# A minibinder against a Cytophagia Kunitz domain

The binder covers a long exposed loop, part of a second loop and the neighbouring strands of a BPTI/Kunitz inhibitor domain-containing protein from Cytophagia. All structures and effects on binding described here come from computation, not experiment.

Target sequence: MKKRTLSSAWLTAIIISLLSCEGSCPIPPNCALEPESGVCFAAFKRFYYDKKEKKCKEFTWGGCGGVVPFETLEACRDCECRK

Starting binder, 74 residues: SELMERAVRLNIKVARKDPEKYLAENERFIDENPDAMGKEYALKKLEMMMERVKNEPKIFEIFKKLYEKVEAIQ

Computed backbone of the complex, before any changes:
């Protein structure tokens, strides 16, 4: 009388399911924003993600209004999915 | 750069819509934020703005006032 045992296929399926989560790169919603300097005359260094070049770029923000996707390069780098 | 070009066009559009408000708000911003001014960047932007409106005396004089104000910052 042979007992049914959990096959290696079940362990393989569990491992594959865990591996399919490893490649995930959650993209911050700010990655889609286009930078806008606004109308003020300061010169703050700020950052945005360039979808064509697939990399973060620097832009100058005037200090009021406009659109500032990221205040730091590190925060912007989450858009690049380098892993 | 393209971003400087867009900033120049936006400033001109806003100044045309309400010239006195534009001037007052930017004079206040400059007075309140002298240490945040990238003087070279601001003067270059204002030079580009003045060139584009050289045939619009009211708007030109507003940008000239702001240019002189930024230039005077120490």
């Amino acid at each position: 009388m042979k007992k049914r045992t959990l096959s290696s296929a079940w362990l393989t399926a569990i491992i594959i399911s865990l591996l399919s989560c490893e490649g995930s790169c959650p993209i911050p919603p700010n990655c889609a924003l286009e930078p806008e300097s606004g109308v003020c005359f300061a010169a703050f260094k700020r950052f945005y993600y360039d979808k064509k070049e697939k990399k973060c770029k620097e832009f100058t923000w005037g200090g009021c209004g406009g659109v500032v996707p990221f205040e730091t390069l590190e925060a912007c780098r989450d858009c690049e999915c380098r892993k | 750069s393209e971003l400087m070009e867009r900033a120049v066009r936006l400033n001109i559009k806003v100044a045309r819509k309400d010239p006195e408000k534009y001037l007052a708000e930017n004079e206040r911003f400059i007075d309140e934020n002298p240490d945040a001014m990238g003087k070279e960047y601001a003067l270059k932007k204002l030079e580009m703005m003045m060139e584009r409106v050289k045939n619009e005396p009211k708007i030109f004089e507003i940008f000239k006032k702001l240019y002189e104000k930024v230039e005077a910052i120490q």

Residues belong to the binder unless marked as the target's. On helix 1, Leu3 rests against target Pro35 and Phe59, while Arg6 hydrogen-bonds to the target Pro35 backbone and forms a salt bridge with target Glu36. Leu10, Asn11 and Val14 meet target Val39. Side chains from helices 2, 3 and 4 surround target Phe41.

Each step mutates the parent, meaning the best design so far.

## Step 1: Leu10→Met/Ala36→Phe/Gly38→Thr

With Leu10→Met/Ala36→Phe/Gly38→Thr in place, the binder is predicted to underperform the parent. In the parent, Leu10 covers target Gly38 and Val39, and loop residue Ala36 touches target Phe44 and shares a backbone hydrogen bond with target Ala43. Binder Gly38 only grazes the target. Bulkier residues may distort this loop, but the variant cannot be placed reliably and no mutation can be singled out.

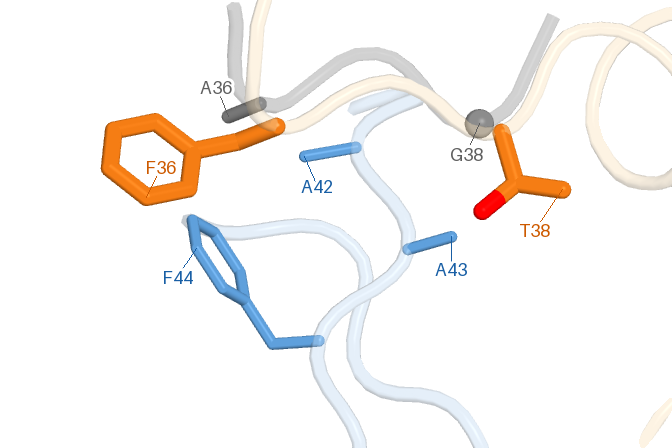
Ala36→Phe/Gly38→Thr near target Ala42, Ala43 and Phe44, with old side chains gray, new ones orange and target residues blue. Only one of the repeated predictions is pictured each time, with dashes for its possible hydrogen bonds; the text counts only contacts that most of the models share.

## Step 2: Tyr22→Met/Lys45→Val/Leu46→Gln

Think of Tyr22→Met/Lys45→Val/Leu46→Gln as a large downgrade to predicted binding. Lys45 and Leu46 on helix 3 press against target Phe41, which Tyr22 only brushes, and Lys45 hydrogen-bonds to the target Cys40 backbone. No dependable complex emerges, perhaps because shortening one side chain and making another polar leaves the ring poorly enclosed.

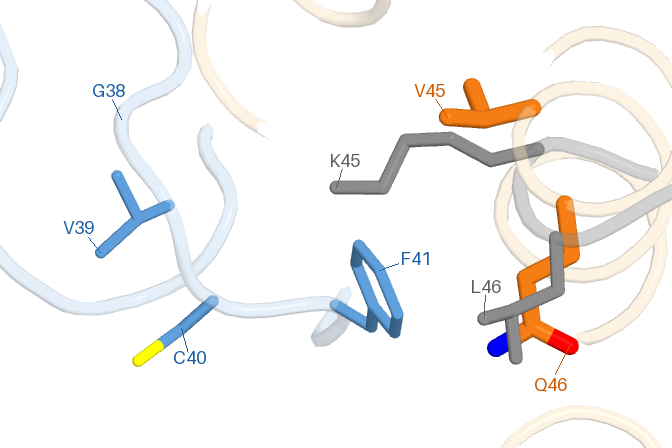
Lys45→Val/Leu46→Gln beside target Gly38, Val39, Cys40 and Phe41.

## Step 3: Lys17→Glu

Lys17→Glu appears inconsequential for modelled binding. Neither side chain at this helix 1 position keeps contact with the target, which probably explains why a charge reversal is tolerated. The parent stays.

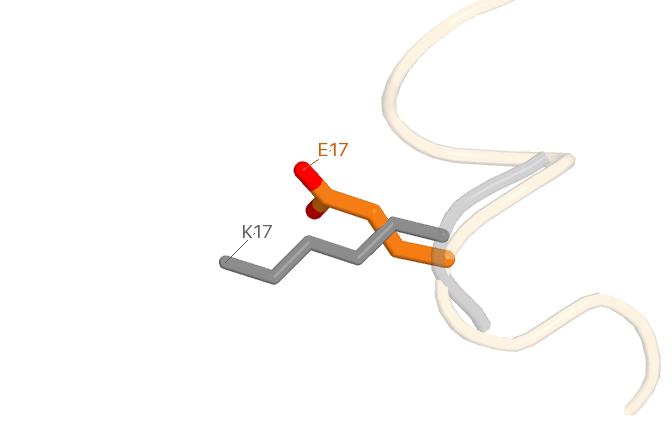
Lys17→Glu, with no target residue near enough to draw.

## Step 4: Ala24→Lys

Under Ala24→Lys, interaction with the target is expected to be essentially unaffected. This helix 2 site makes no lasting target contact before or after, so the added length and charge seem to find no partner. The mutation is not kept.

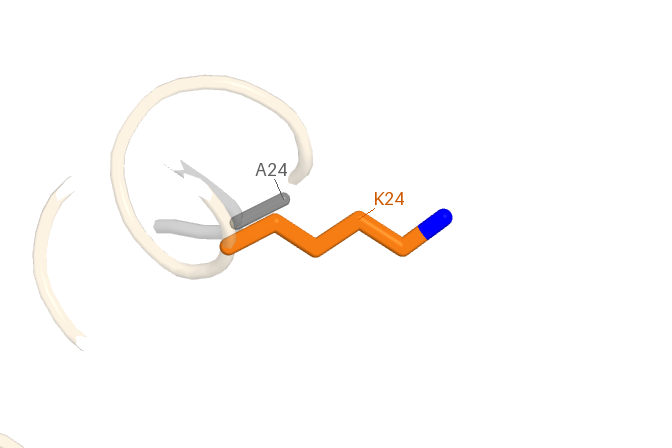
Ala24→Lys, with no target residue within drawing range.

## Step 5: Gly38→Glu

The Gly38→Glu mutant is predicted to bind much as the parent does. The loop glycine skims target Phe41 and Ala43, whereas glutamate has a side chain to lay against target Ala43. That contact brings no clear gain, and the parent stands.

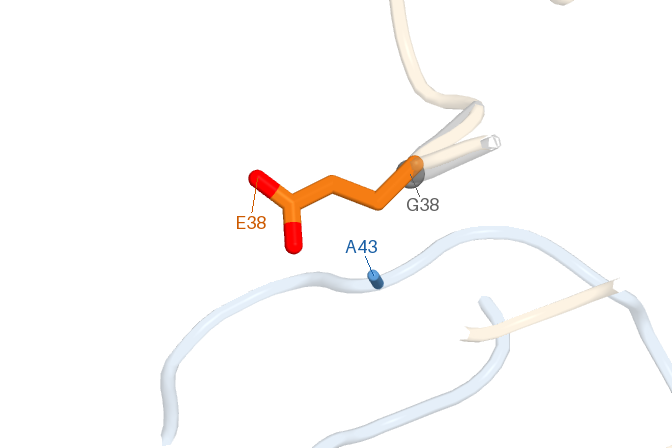
Gly38→Glu next to target Ala43.

## Step 6: Leu3→Lys

With Leu3→Lys in place, the binder is expected to fall short of the parent. Leucine sits on target Pro35 and Phe59, while the lysine variant has no well-defined bound position. A charged amine is probably a poor match for this nonpolar patch.

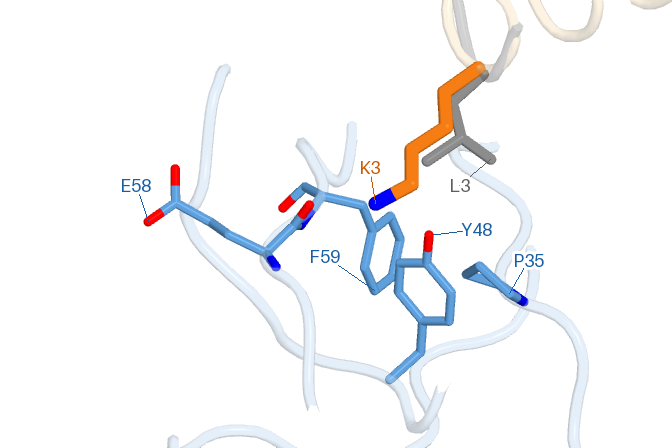
Leu3→Lys laid onto the parent's pose, near target Pro35, Tyr48, Glu58 and Phe59.

## Step 7: Lys45→Pro

Lys45→Pro amounts to a severe downgrade in computed binding. Lysine contacts target Cys40 and Phe41, and with proline the docking becomes uncertain. Proline lacks both lysine's reach and a backbone NH, so it may disrupt helix 3 as well as removing contacts.

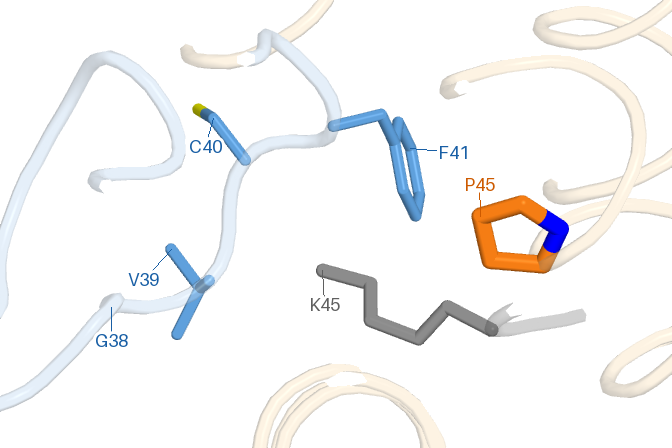
Lys45→Pro beside target Gly38, Val39, Cys40 and Phe41.

## Step 8: Leu46→Phe

Leu46→Phe appears highly detrimental to predicted binding. Leucine lies against target Phe41, and the mutant yields no trustworthy placement. Both side chains are hydrophobic, so shape is the likely problem: a rigid ring may crowd the space that the target's ring needs.

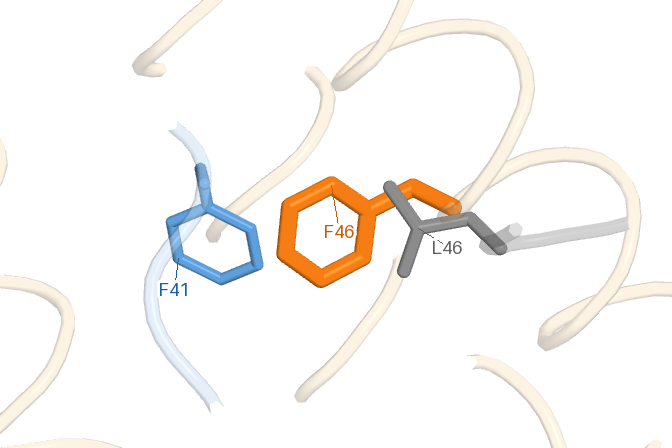
Leu46→Phe next to target Phe41.

## Step 9: Leu10→Gln

Under Leu10→Gln, the modelled interaction is about unchanged. Leucine's packing against target Gly38 and Val39 dwindles to a light touch on the valine, and Arg6 loses its salt bridge to target Glu36. The contacts do not explain why these losses cost so little. The starting design remains the parent.

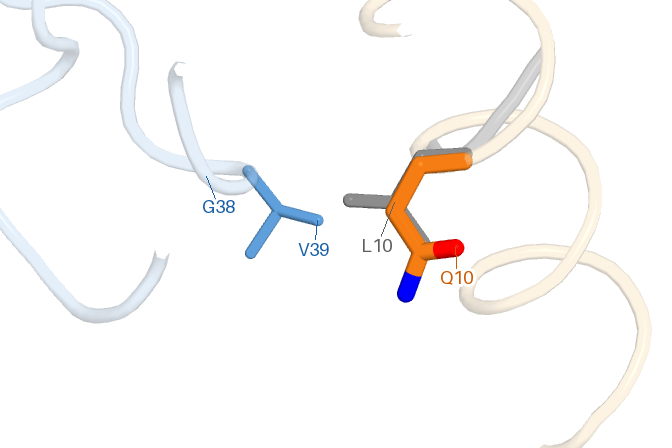
Leu10→Gln near target Gly38 and Val39.

## Step 10: Asn26→Arg

The Asn26→Arg mutant is predicted to bind more avidly than the parent. From helix 2, asparagine reaches only target Phe41, while arginine also meets target Val39. Its longer aliphatic stem probably helps by spanning two nonpolar side chains, with no new salt bridge involved. This becomes the parent.

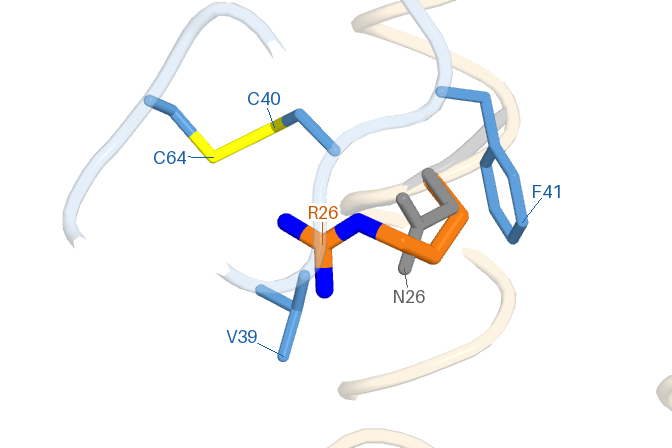
Asn26→Arg with target Val39, Cys40, Phe41 and Cys64.

## Step 11: Leu3→Ile

With Leu3→Ile in place, the design is expected to outbind the parent. Isoleucine keeps the contacts with target Pro35 and Phe59 and adds target Tyr48. Branching closer to the backbone seems to fit this patch of rings better, while retaining the nonpolar character that lysine gives up. The mutation is carried forward.

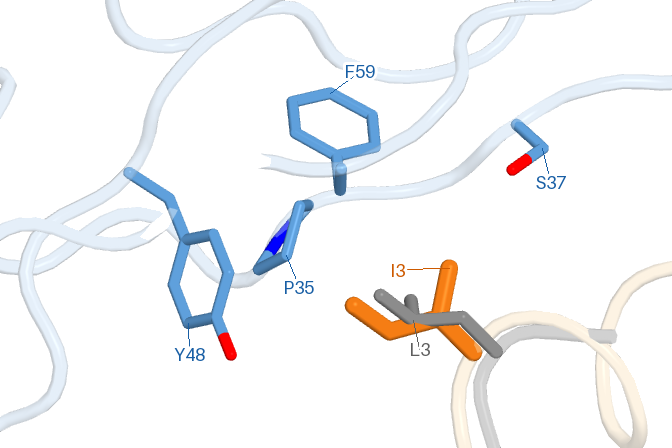
Leu3→Ile with target Pro35, Ser37, Tyr48 and Phe59.

## Step 12: Lys17→Glu

Think of Lys17→Glu, now on the updated parent, as neutral for predicted binding. Position 17 again has no persistent target contact. Arg6 gains packing against target Glu36 without evident benefit, and the parent is unchanged.

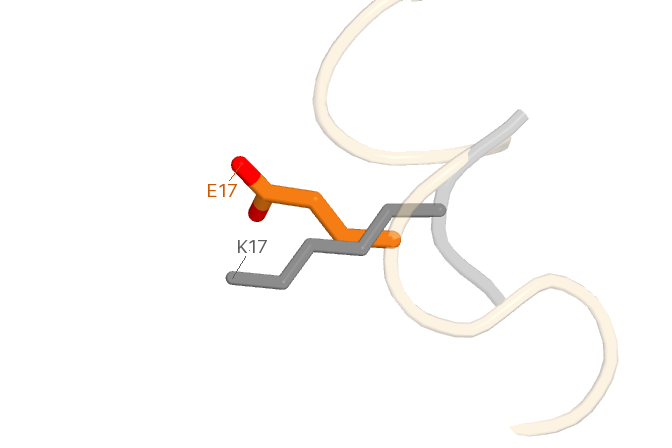
Lys17→Glu, with no target residue close enough to show.

## Step 13: Lys17→Glu/Gly38→Glu/Met49→Ile

Lys17→Glu/Gly38→Glu/Met49→Ile appears beneficial to computed binding, and all three are carried forward. Glu17 stays off the interface, Glu38 settles against target Ala43, and Ile49 on helix 3 takes over methionine's contact with target Phe41. Phe29 and Leu66 lose touch with that ring, and Lys45 loses its hydrogen bond to target Cys40.

Each glutamate is neutral alone in earlier steps, which suggests a role for the less flexible isoleucine. Met49→Ile is not tested separately, however, so the credit belongs to the combination.

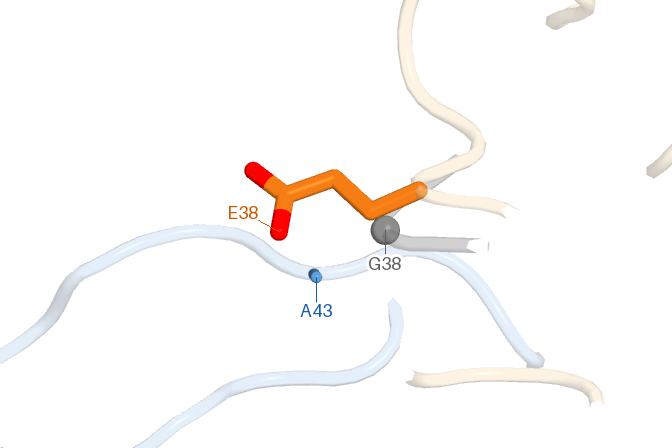
Gly38→Glu beside target Ala43.

## Step 14: Ala36→Lys

Under Ala36→Lys, the predicted interaction holds about level. Both residues touch target Phe44 and hydrogen-bond to target Ala43. That bond joins two backbones, which probably lets it survive the change of side chain. Alanine is retained.

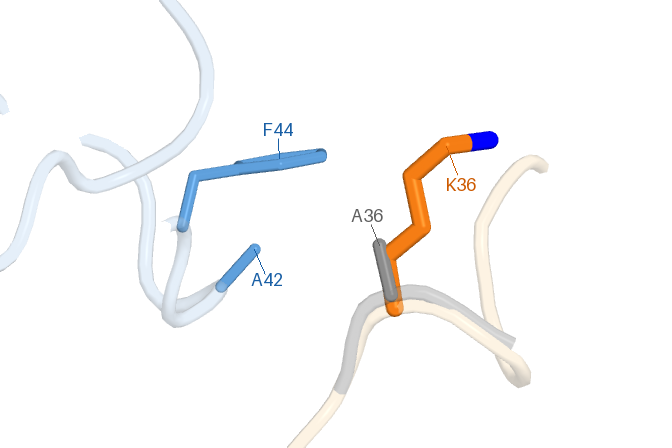
Ala36→Lys near target Ala42 and Phe44.

## Step 15: Tyr41→Asp

The Tyr41→Asp mutant is expected to bind far less avidly than the parent. Tyrosine extends from helix 3 across target Ala43 and Thr60, but aspartate reaches only the alanine. The penalty plausibly comes from losing the broad ring and placing a charge at the interface.

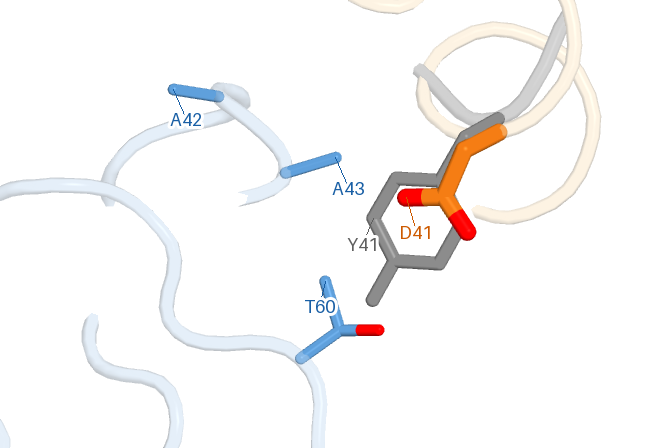
Tyr41→Asp with target Ala42, Ala43 and Thr60.

## Step 16: Ile3→Gln/Arg26→Lys/Lys45→Leu

With Ile3→Gln/Arg26→Lys/Lys45→Leu in place, predicted binding falls far below the parent's. The mutations affect two regions at once: Ile3 on target Pro35, Tyr48 and Phe59, and Arg26 and Lys45 around target Phe41. A polar residue at position 3 may hurt, as in step 6, but the complex is too uncertain to read and the effects cannot be separated.

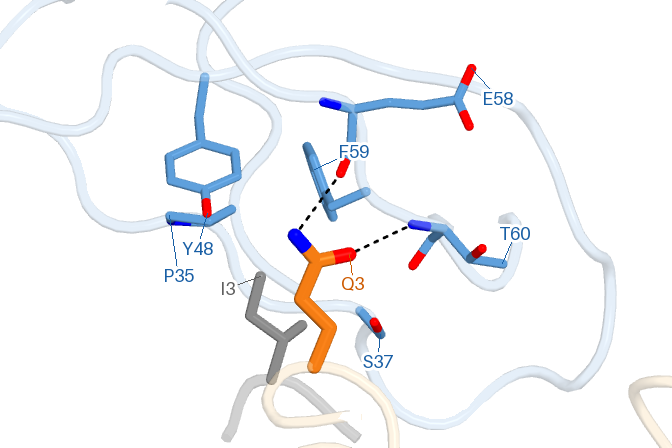
Ile3→Gln near target residues including Pro35, Tyr48 and Phe59.

## Step 17: Lys45→Trp

Think of Lys45→Trp as a major downgrade to modelled binding. Tryptophan still touches target Phe41, but Ile49 loses that contact as Ile30 gains it. New hydrogen bonds from Asn11 and Arg26 to the backbone of target Gly38 and Val39, respectively, do not compensate. The bulky indole may shift the target's ring into a poorer seat.

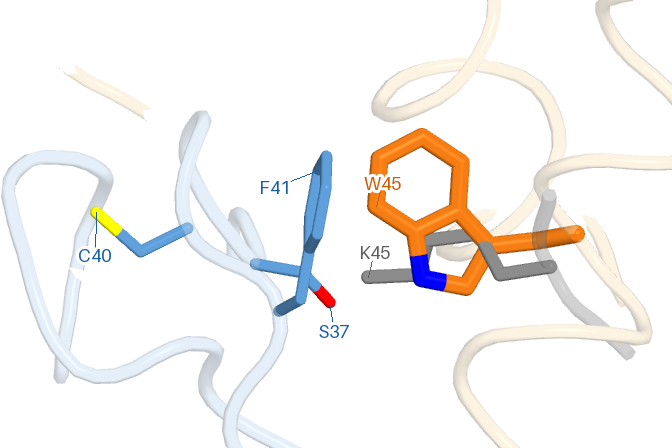
Lys45→Trp with target Ser37, Cys40 and Phe41.

## Step 18: Arg6→Lys/Arg26→Met/Phe29→Trp

Arg6→Lys/Arg26→Met/Phe29→Trp appears strongly detrimental to predicted binding. Lys6 loses arginine's hold on target Pro35 and Glu36. Met26 and Trp29 keep their predecessors' contacts and add target Cys40 and Phe41, respectively, while Asn11 and Lys45 gain hydrogen bonds to the target backbone.

Against this, Ile3 leaves target Tyr48, Ile49 leaves target Phe41, and Ala36 loses its bond to target Ala43. The binder may be shifting as a whole, though no single mutation can be blamed.

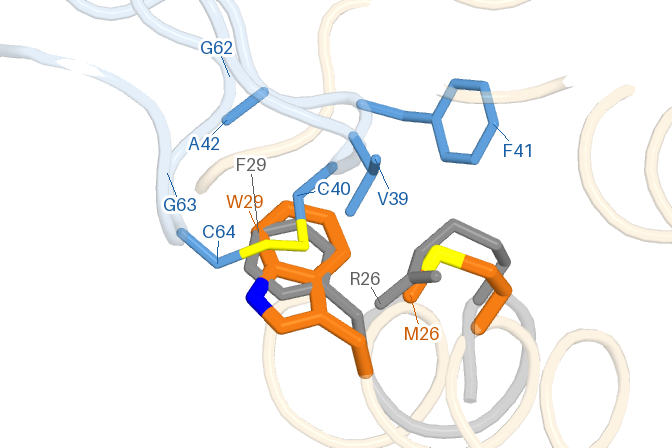
Arg26→Met/Phe29→Trp near target residues including Val39, Cys40, Phe41, Ala42 and Gly63.

## The best design

The best design comes from step 13 and carries Leu3→Ile/Lys17→Glu/Asn26→Arg/Gly38→Glu/Met49→Ile. It is predicted to bind far better than the starting design, and its interface is modelled with confidence.

Final sequence: SEIMERAVRLNIKVAREDPEKYLAERERFIDENPDAMEKEYALKKLEMIMERVKNEPKIFEIFKKLYEKVEAIQ

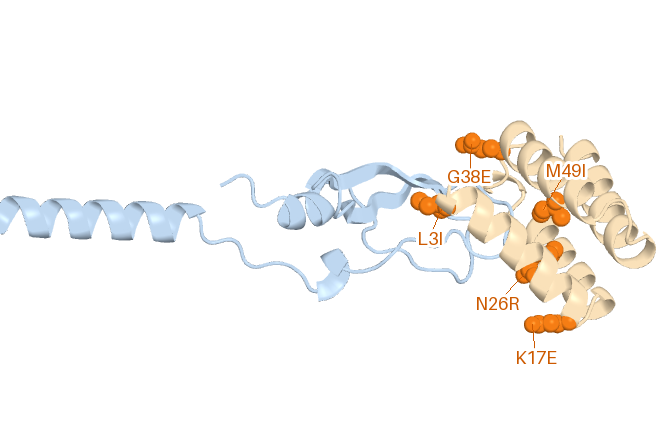
The whole final complex, with the target pale blue, the binder pale orange and side chains that differ from the start as orange spheres.

## What this target wants

The predictions favor a close-fitting pocket around target Phe41, built from Arg26, Met37, Lys45, Leu46 and Ile49. Arginine suits position 26, where it also reaches target Val39. Slender lysine and leucine are preferred at 45 and 46. Avoid proline or tryptophan at 45 and phenylalanine at 46.

Beyond the pocket, they favor a branched nonpolar residue at position 3, preferably isoleucine, against target Pro35, Tyr48 and Phe59, and tyrosine at 41 across target Ala43 and Thr60. The charged replacements tried at these sites weaken predicted binding. Arg6, Phe29 and the backbone bond from position 36 to target Ala43 are sensible to preserve, although their individual worth is not established.

Positions 10, 17, 24, 36 and 38 each tolerate the polar or charged residue tried there alone. Overall, the predictions favor side-chain fit over extra hydrogen bonds gained at its expense.